# Side-chain swaps in an antibody Fv designed against an Actinomycetes transcriptional regulator

The starting design is an antibody Fv that sits across a largely helical face of its target, a transcriptional regulator from Actinomycetes.

Target sequence: MAGKLLYRDIVPYETPSSLSALHGPASGVLELPITVHWGPSRRFDLSDTGQRRMAYRALVREGTPEVQEALLNETLLRAEWAELILPERCRALWEERFPELAA

Starting design: VH: EVQLVESGGGLVQPGGSLRLSCAASGFTSDDASDHWVRQAPGKGLEWVAGIFTFLGRTYYADSVKGRFTISADTSKNTAYLQMNSLRAEDTAVYYCARSENSDTAPFDYWGQGTLVTVSS VL: DIQMTQSPSSLSASVGDRVTITCRASQFVDDEFFAWYQQKPGKAPKLLIYGASNLNSGVPSRFSGSGSGTDFTLTISSLQPEDFATYYCQQGSSRPYTFGQGTKVEIK

Modelled complex:
């Protein structure tokens, strides 16, 4: 079987199993695993719009499905999606899998 | 090395239209984005519009939304800014800028700018 | 909109001086999308620093950047004649992408 690259093989992003599987906290301080964010601080206040978006971008862009499901909240992700600064290939992959995010 | 060259600037009356072009030479990244940044005489830099070149998603500053349209022709490696309903406050040097691996900052490459003057 | 405020707006310095320019954001900024630019009269801006602290290719090592969150700094360790210019910070963390008002560095 030669050698046709799957879309996933050229786009290094992963998605959760479903949006309803996203059971992360809706408020408070979110601590990210070092595998997702390795800056000087890994704690993000979800009440601060800038911090929330930074954390959510990191989880969407770098997270495994398990990390995404544990740390992203479905309601917050839906509310924030349009404003997240994401690589366009990452955005396209998530919107293909979850068309409701593009609404 | 990427080089950007703007064209299409000039003098226009209020309410008029202009179309700016930004021709790029060098390779085109699938992850690149193109932006227009303007600088009024003696003033600072203002981001105006951006396009993620490959997929065509566009974004605008509130000051130009509804009047300006950014677009790209990937086969020509060229971005465009259609400016309609021009106002005196749109007078500026317009730079095109390219971010090679992001739809946002940093802007890795800049053209030398084209002047748009909106005056009676 | 995130406002970016640079301090000082202008400064005078001699060749060899250490120069520090600060940029404060009105909201938390993702430093991955924070940049510094140099602009000389009649020329386009030129990228100096990306990701708050990474030197762009070809930029002399006397330039350095630091900061996160809301407070960022550009430092020139030993000012050279070619460094007299206007410097702008920029955030790309939230649309619209905004620049500081600029800091003009002049010869004393």
């Amino acid at each position: 079987m030669a050698g046709k690259l799957l879309y996933r093989d050229i786009v290094p992003y992963e998605t959760p199993s479903s949006l309803s599987a996203l059971h992360g906290p809706a408020s408070g301080v979110l601590e990210l695993p070092i595998t997702v964010h390795w800056g000087p601080s890994r704690r993000f206040d979800l009440s601060d719009t800038g911090q929330r978006r930074m954390a959510y971008r990191a989880l969407v862009r770098e997270g495994t499905p398990e990390v995404q499901e544990a740390l992203l909240n479905e309601t917050l992700l839906r509310a924030e999606w349009a404003e997240l600064i994401l690589p366009e290939r990452c955005r396209a992959l998530w919107e293909e899998r979850f068309p409701e995010l593009a609404a | 090395e990427v080089q950007l060259v703007e064209s299409g600037g000039g003098l226009v009356q209020p309410g008029g239209s202009l179309r700016l072009s930004c021709a790029a030479s060098g390779f085109t990244s699938d992850d690149a984005s193109d932006h227009w940044v303007r600088q009024a005489p003696g003033k600072g830099l203002e981001w105006v519009a951006g396009i993620f070149t490959f997929l065509g998603r566009t974004y605008y500053a509130d000051s130009v939304k509804g009047r300006f349209t950014i677009s790209a022709d990937t086969s020509k490696n060229t971005a465009y800014l259609q400016m309609n309903s021009l106002r005196a406050e749109d007078t500026a040097v317009y730079y095109c800028a390219r971010s090679e691996n992001s739809d946002t900052a940093p802007f890795d490459y800049w053209g030398q700018g084209t002047l748009v003057t909106v005056s009676s | 909109d995130i406002q970016m405020t640079q301090s000082p707006s202008s400064l005078s310095a001699s060749v060899g001086d250490r120069v520090t320019i600060t940029c404060r954001a009105s909201q938390f900024v993702d430093d991955e999308f924070f940049a510094w630019y140099q602009q000389k009269p009649g020329k386009a801006p030129k990228l100096l620093i990306y990701g708050a602290s990474n030197l762009n290719s070809g930029v002399p090592s006397r330039f350095s950047g630091s900061g996160s969150g809301t407070d960022f700094t550009l430092t020139i360790s030993s000012l050279q004649p070619e460094d007299f210019a206007t410097y702008y910070c920029q955030q790309g963390s939230s649309r619209p992408y905004t620049f500081g008002q600029g800091t003009k560095v002049e010869i004393k």

Residues are numbered sequentially along each chain. Heavy-chain F52, L55 and R57, all in CDR-H2, gather around target E88, while heavy-chain D30 and D31 form salt bridges with target R89. Light-chain F28 covers target G50, Q51 and M54, and the acidic light-chain D30 and E32 face a basic patch formed by target R57 and R61. Target I85 lies against heavy-chain T104 and light-chain F33 and Y97.

All structures and all gains or losses in binding are computational predictions, untested by experiment.

## 1. Light-chain S93V

Light-chain S93, in CDR-L3, only grazes target I85. With valine there, the design ranks worse than the start, which remains the running best. V93 makes marginal contact with target R57 and I85, while light-chain E32 loses its salt bridge to target R57 and light-chain F33 comes off I85. The branched side chain may unsettle its neighbours.

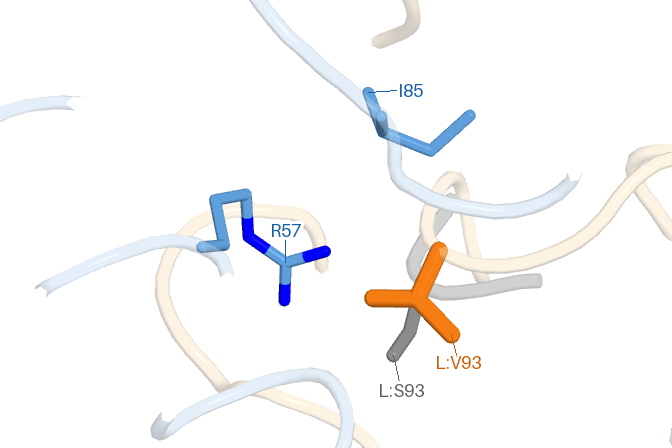
Light-chain S93V is shown with the old side chain in gray, the new one in orange, and target R57 and I85 in blue. In every panel, a dashed line is a polar contact in that particular model; the description keeps to bonds found in a majority of the models.

## 2. Light-chain S93E

The same serine at the edge of target I85 becomes glutamate. This swap also ranks worse and is dropped. E93 forms a salt bridge with target R57, but that arginine already has acidic partners, so another may not repay the cost of crowding like charges.

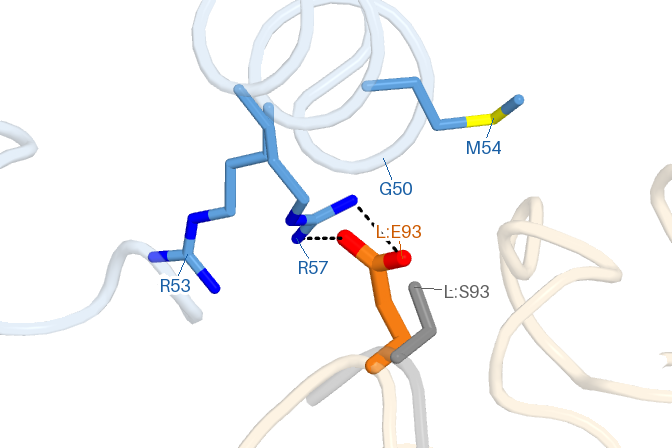
Light-chain S93E is shown with target G50, R53, M54 and R57.

## 3. Light-chain D30N

Light-chain D30 rests on target M54 and pairs with target R57. Its neutral counterpart, asparagine, ranks better and gives the new running best. N30 keeps the M54 contact without the salt bridge, and light-chain E32 loses its bridge to target R61. These losses do not explain the improvement.

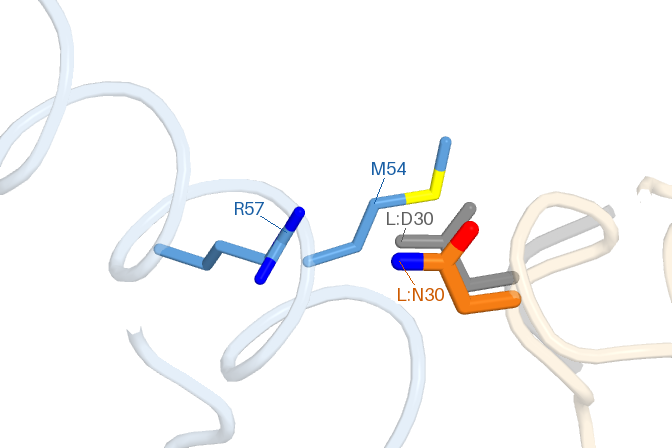
Light-chain D30N is shown beside target M54 and R57.

## 4. Heavy-chain F52G + light-chain N30D

Heavy-chain F52 lies against target E88, and light-chain N30 against target M54. The pair ranks better and is carried forward. G52 scarcely reaches E88, but the backbones of heavy-chain T53 and F54 now hydrogen-bond to it, and the salt bridges lost in step 3 return.

Because N30D restores the original residue, F52G alone accounts for the gain over the start. Removing the ring probably lets E88 approach the CDR-H2 backbone.

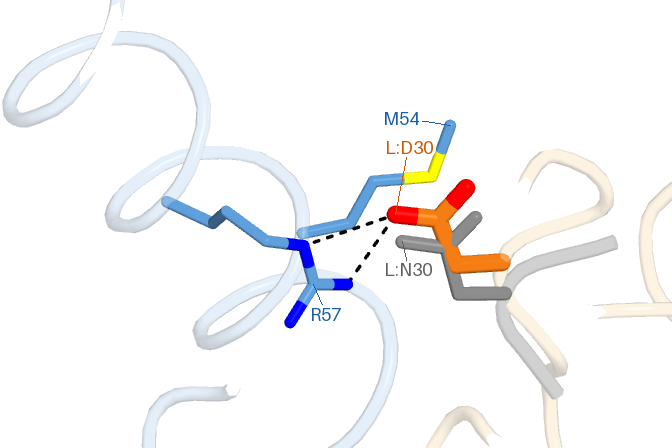
Light-chain N30D is shown beside target M54 and R57.

## 5. Light-chain E32D + R95V

In the running best, light-chain E32 pairs with target R61, and light-chain R95 skims target A82, E83 and I85. Together the swaps rank far worse and are discarded. The shorter D32 pairs with target R57 instead, and V95 finds no lasting contact. The Fv shifts, and heavy-chain R57 loses its salt bridge to target E95. Lost reach at either position could be responsible.

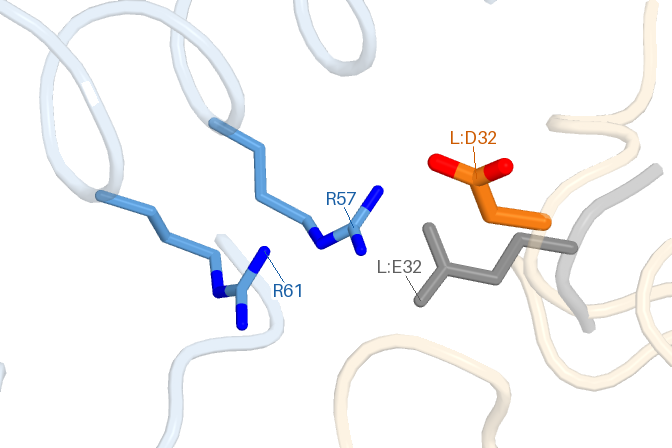
Light-chain E32D is shown with target R57 and R61.

## 6. Heavy-chain T53N + F54P + light-chain F33Q

Heavy-chain T53 and F54 hold target E88 through their backbones, and F54 also contacts target K4, E88 and R89. Light-chain F33 lies on target R57 and I85. The variant ranks far worse, leaving the running best unchanged.

N53 keeps its hydrogen bond, but P54, which has no backbone NH, loses its own along with most of the packing. Q33 trades nonpolar contact for a hydrogen bond to target R57, and heavy-chain D30 parts from target R89. Any of these losses may contribute.

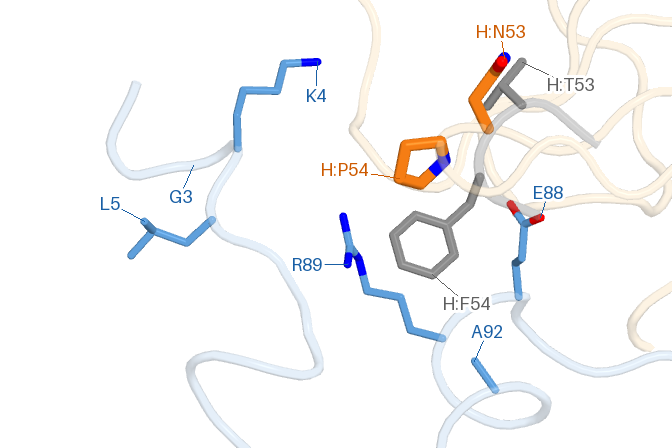
Heavy-chain T53N + F54P is shown with target G3, K4, L5, E88, R89 and A92.

## 7. Heavy-chain R57F + light-chain S93N

Heavy-chain R57 pairs with target E95 and lies against the like-charged target R91, while light-chain S93 brushes target R57 and I85. This combination ranks far worse and is not kept. The Fv moves, with F57 settling on target E88 and R91 and N93 making only faint contacts. Loss of the E95 salt bridge is a plausible cause, although replacing S93 has already proved costly by itself.

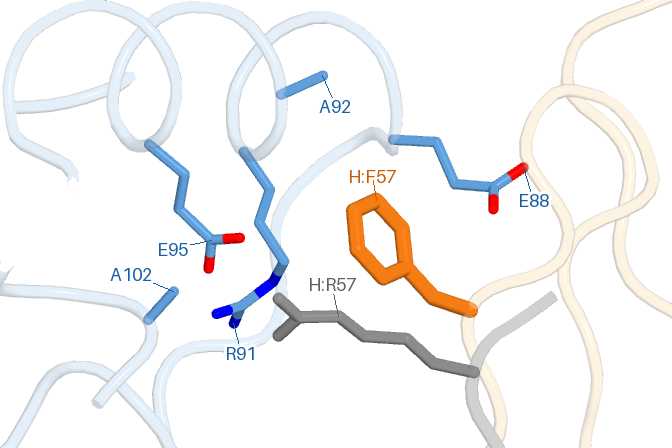
Heavy-chain R57F is shown with target E88, R91, A92, E95 and A102.

## 8. Heavy-chain G52K + light-chain F33M

Heavy-chain G52 is just within reach of target E88, and light-chain F33 covers target R57 and I85. The result ranks far worse, and both swaps are dropped. M33 keeps the same partners. K52 presses on E88 in a shifted complex, where heavy-chain T53 and F54 lose their backbone bonds to it. Refilling the space opened in step 4 is the likelier cause, though the lysine is not tested alone.

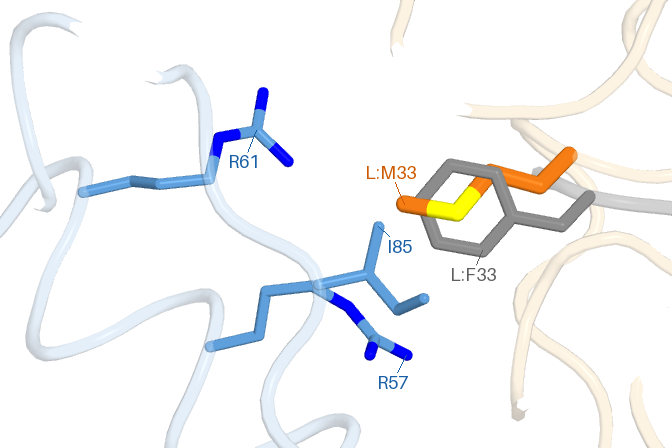
Light-chain F33M is shown with target R57, R61 and I85.

## 9. Light-chain D31Y

Light-chain D31 has only a glancing contact with target M54. Tyrosine ranks about the same, so the running best stands. The ring reaches target G39, P40 and M54, and heavy-chain S102 gains contacts with target P87 and E88. The added contact brings no evident gain in predicted binding.

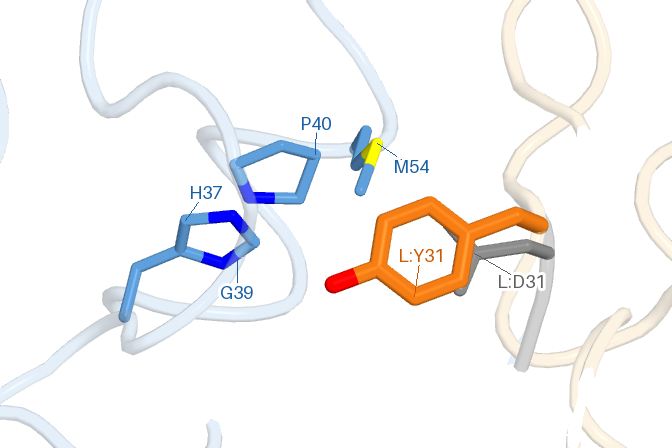
Light-chain D31Y is shown with target H37, G39, P40 and M54.

## 10. Light-chain F33E

Glutamate replaces the light-chain ring that lies on target R57 and I85. The design ranks far worse and is set aside. E33 still lies along target R57 and forms a salt bridge with it, but the I85 contact disappears and the Fv shifts. Hydrophobic cover of I85 appears to matter more here than another ion pair.

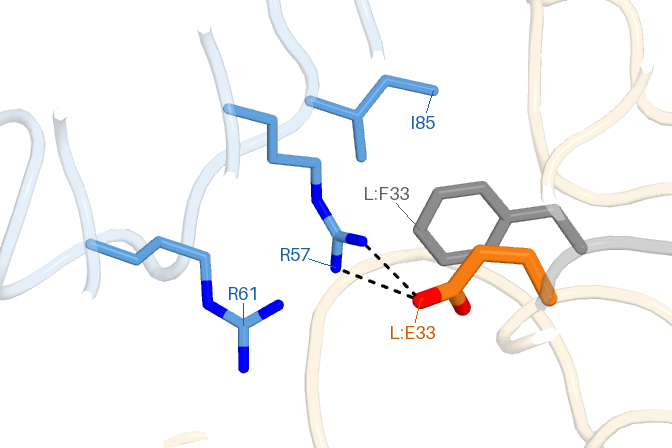
Light-chain F33E is shown with target R57, R61 and I85.

## 11. Light-chain S93I

Light-chain S93, in slight contact with target R57 and I85, becomes isoleucine. The swap ranks far worse, and serine stays. I93 does pack against I85, but heavy-chain R57 loses its packing on target R91. Taken with valine and glutamate, this suggests that the site tolerates extra bulk poorly.

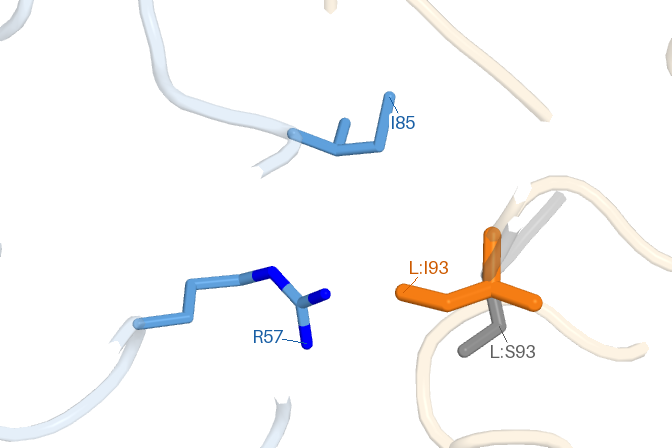
Light-chain S93I is shown beside target R57 and I85.

## 12. Heavy-chain G56P

Heavy-chain G56 sits at the fringe of target E88. Proline leaves the ranking essentially level and is not adopted. P56 remains peripheral, while heavy-chain F54 reaches target A92 and the backbone of heavy-chain R57 bonds to E88. The loop seems to accept a rigid residue here without benefiting.

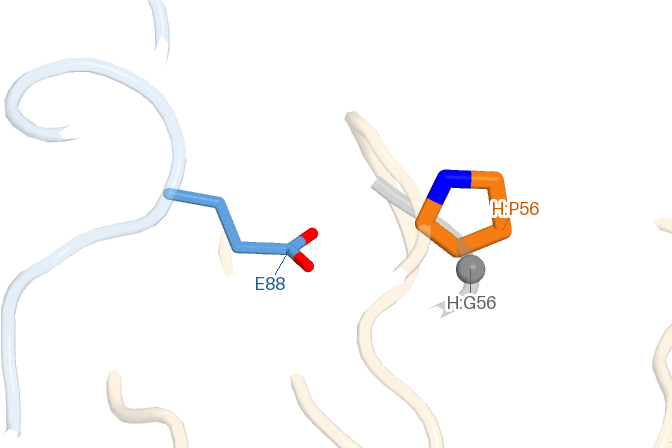
Heavy-chain G56P is shown beside target E88.

## 13. Light-chain F33L

Light-chain F33, still resting on target R57 and I85, is swapped for leucine. This design ranks better and becomes the running best. L33 retains both contacts. In the heavy chain, D31 hydrogen-bonds to the backbone of target R89, F54 meets target A92, and the G56 backbone bonds to target E88. A compact hydrophobic residue may preserve the cover on I85 while letting the heavy chain seat more closely.

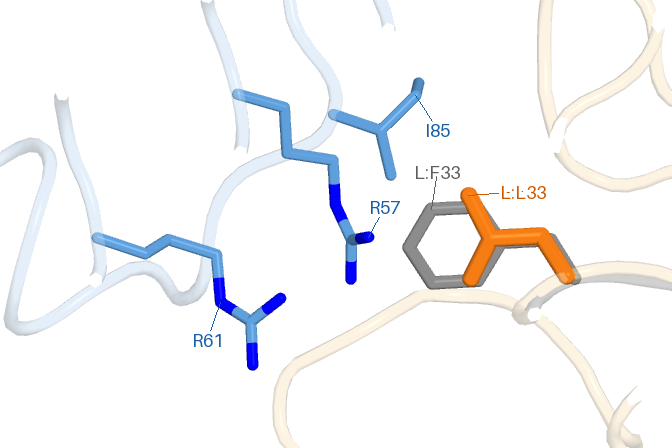
Light-chain F33L is shown with target R57, R61 and I85.

## 14. Heavy-chain F54Y + S102P + light-chain G92L

Heavy-chain F54 contacts target E88, R89 and A92, with a backbone bond to E88. Heavy-chain S102 rests on target P87, and light-chain G92 grazes target I85. The three swaps together rank better and are all carried forward.

Each new residue keeps its predecessor's contacts. The gain appears at heavy-chain D103, which forms a backbone hydrogen bond to target R57 and packs and pairs with target R61. The adjacent proline may shape CDR-H3 favourably, but no single swap can be credited.

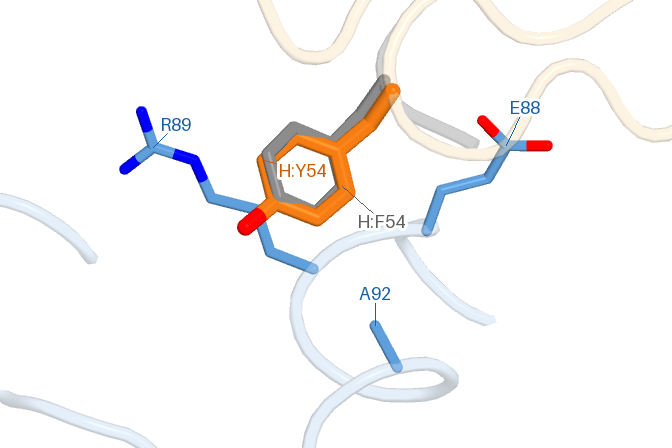
Heavy-chain F54Y is shown with target E88, R89 and A92.

## 15. Light-chain S93E

Light-chain S93, still only skimming target I85, becomes glutamate in this new background. It ranks worse than the running best and is dropped. E93 again pairs with target R57, while heavy-chain D103 loses its backbone bond to that arginine and heavy-chain G56 and R57 lose theirs to target E88. The new salt bridge seems to cost more than it supplies.

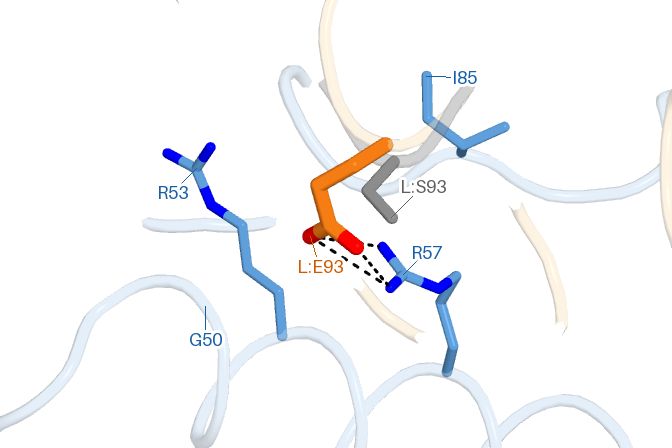
Light-chain S93E is shown with target G50, R53, R57 and I85.

## The final design and what the target favors

The overall best design comes from step 14 and ranks far better than the start, with a confidently predicted interface. It carries heavy-chain F52G + F54Y + S102P and light-chain F33L + G92L.

Final design: VH: EVQLVESGGGLVQPGGSLRLSCAASGFTSDDASDHWVRQAPGKGLEWVAGIGTYLGRTYYADSVKGRFTISADTSKNTAYLQMNSLRAEDTAVYYCARSENPDTAPFDYWGQGTLVTVSS VL: DIQMTQSPSSLSASVGDRVTITCRASQFVDDELFAWYQQKPGKAPKLLIYGASNLNSGVPSRFSGSGSGTDFTLTISSLQPEDFATYYCQQLSSRPYTFGQGTKVEIK

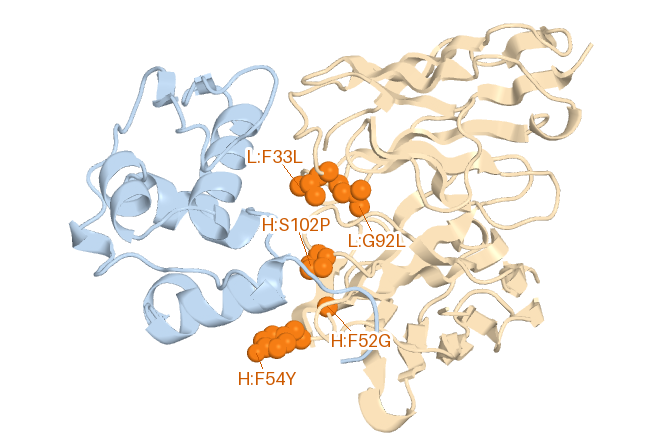
The final complex is shown with the target in pale blue, the binder in pale orange, and side chains that differ from the start as orange spheres.

The predictions favor a binder that cradles target E88 in backbone hydrogen bonds, here from heavy-chain residues 54 to 57, with glycine at heavy-chain 52 leaving room. Around this site, an aromatic residue at heavy-chain 54 and leucine at 55 pack on target E88 and A92, and arginine at heavy-chain 57 reaches target E95.

The favored design meets the target's arginines with acids: heavy-chain D30 for R89, light-chain D30 and E32 for R57, and light-chain E32 and heavy-chain D103 for R61. The charge at light-chain 30 appears dispensable. Nonpolar contact comes from light-chain F28 on target M54, heavy-chain P102 on target P87, and light-chain L33 and Y97 on target I85, with leucine preferred to phenylalanine at position 33.

The predictions disfavor bulk at heavy-chain 52, an acid at light-chain 33, and every larger replacement tried for light-chain S93. Combined swaps also caution, less conclusively, against proline at heavy-chain 54, removing heavy-chain R57, and shortening light-chain E32 or R95. An added salt bridge or packing contact does not by itself improve predicted binding.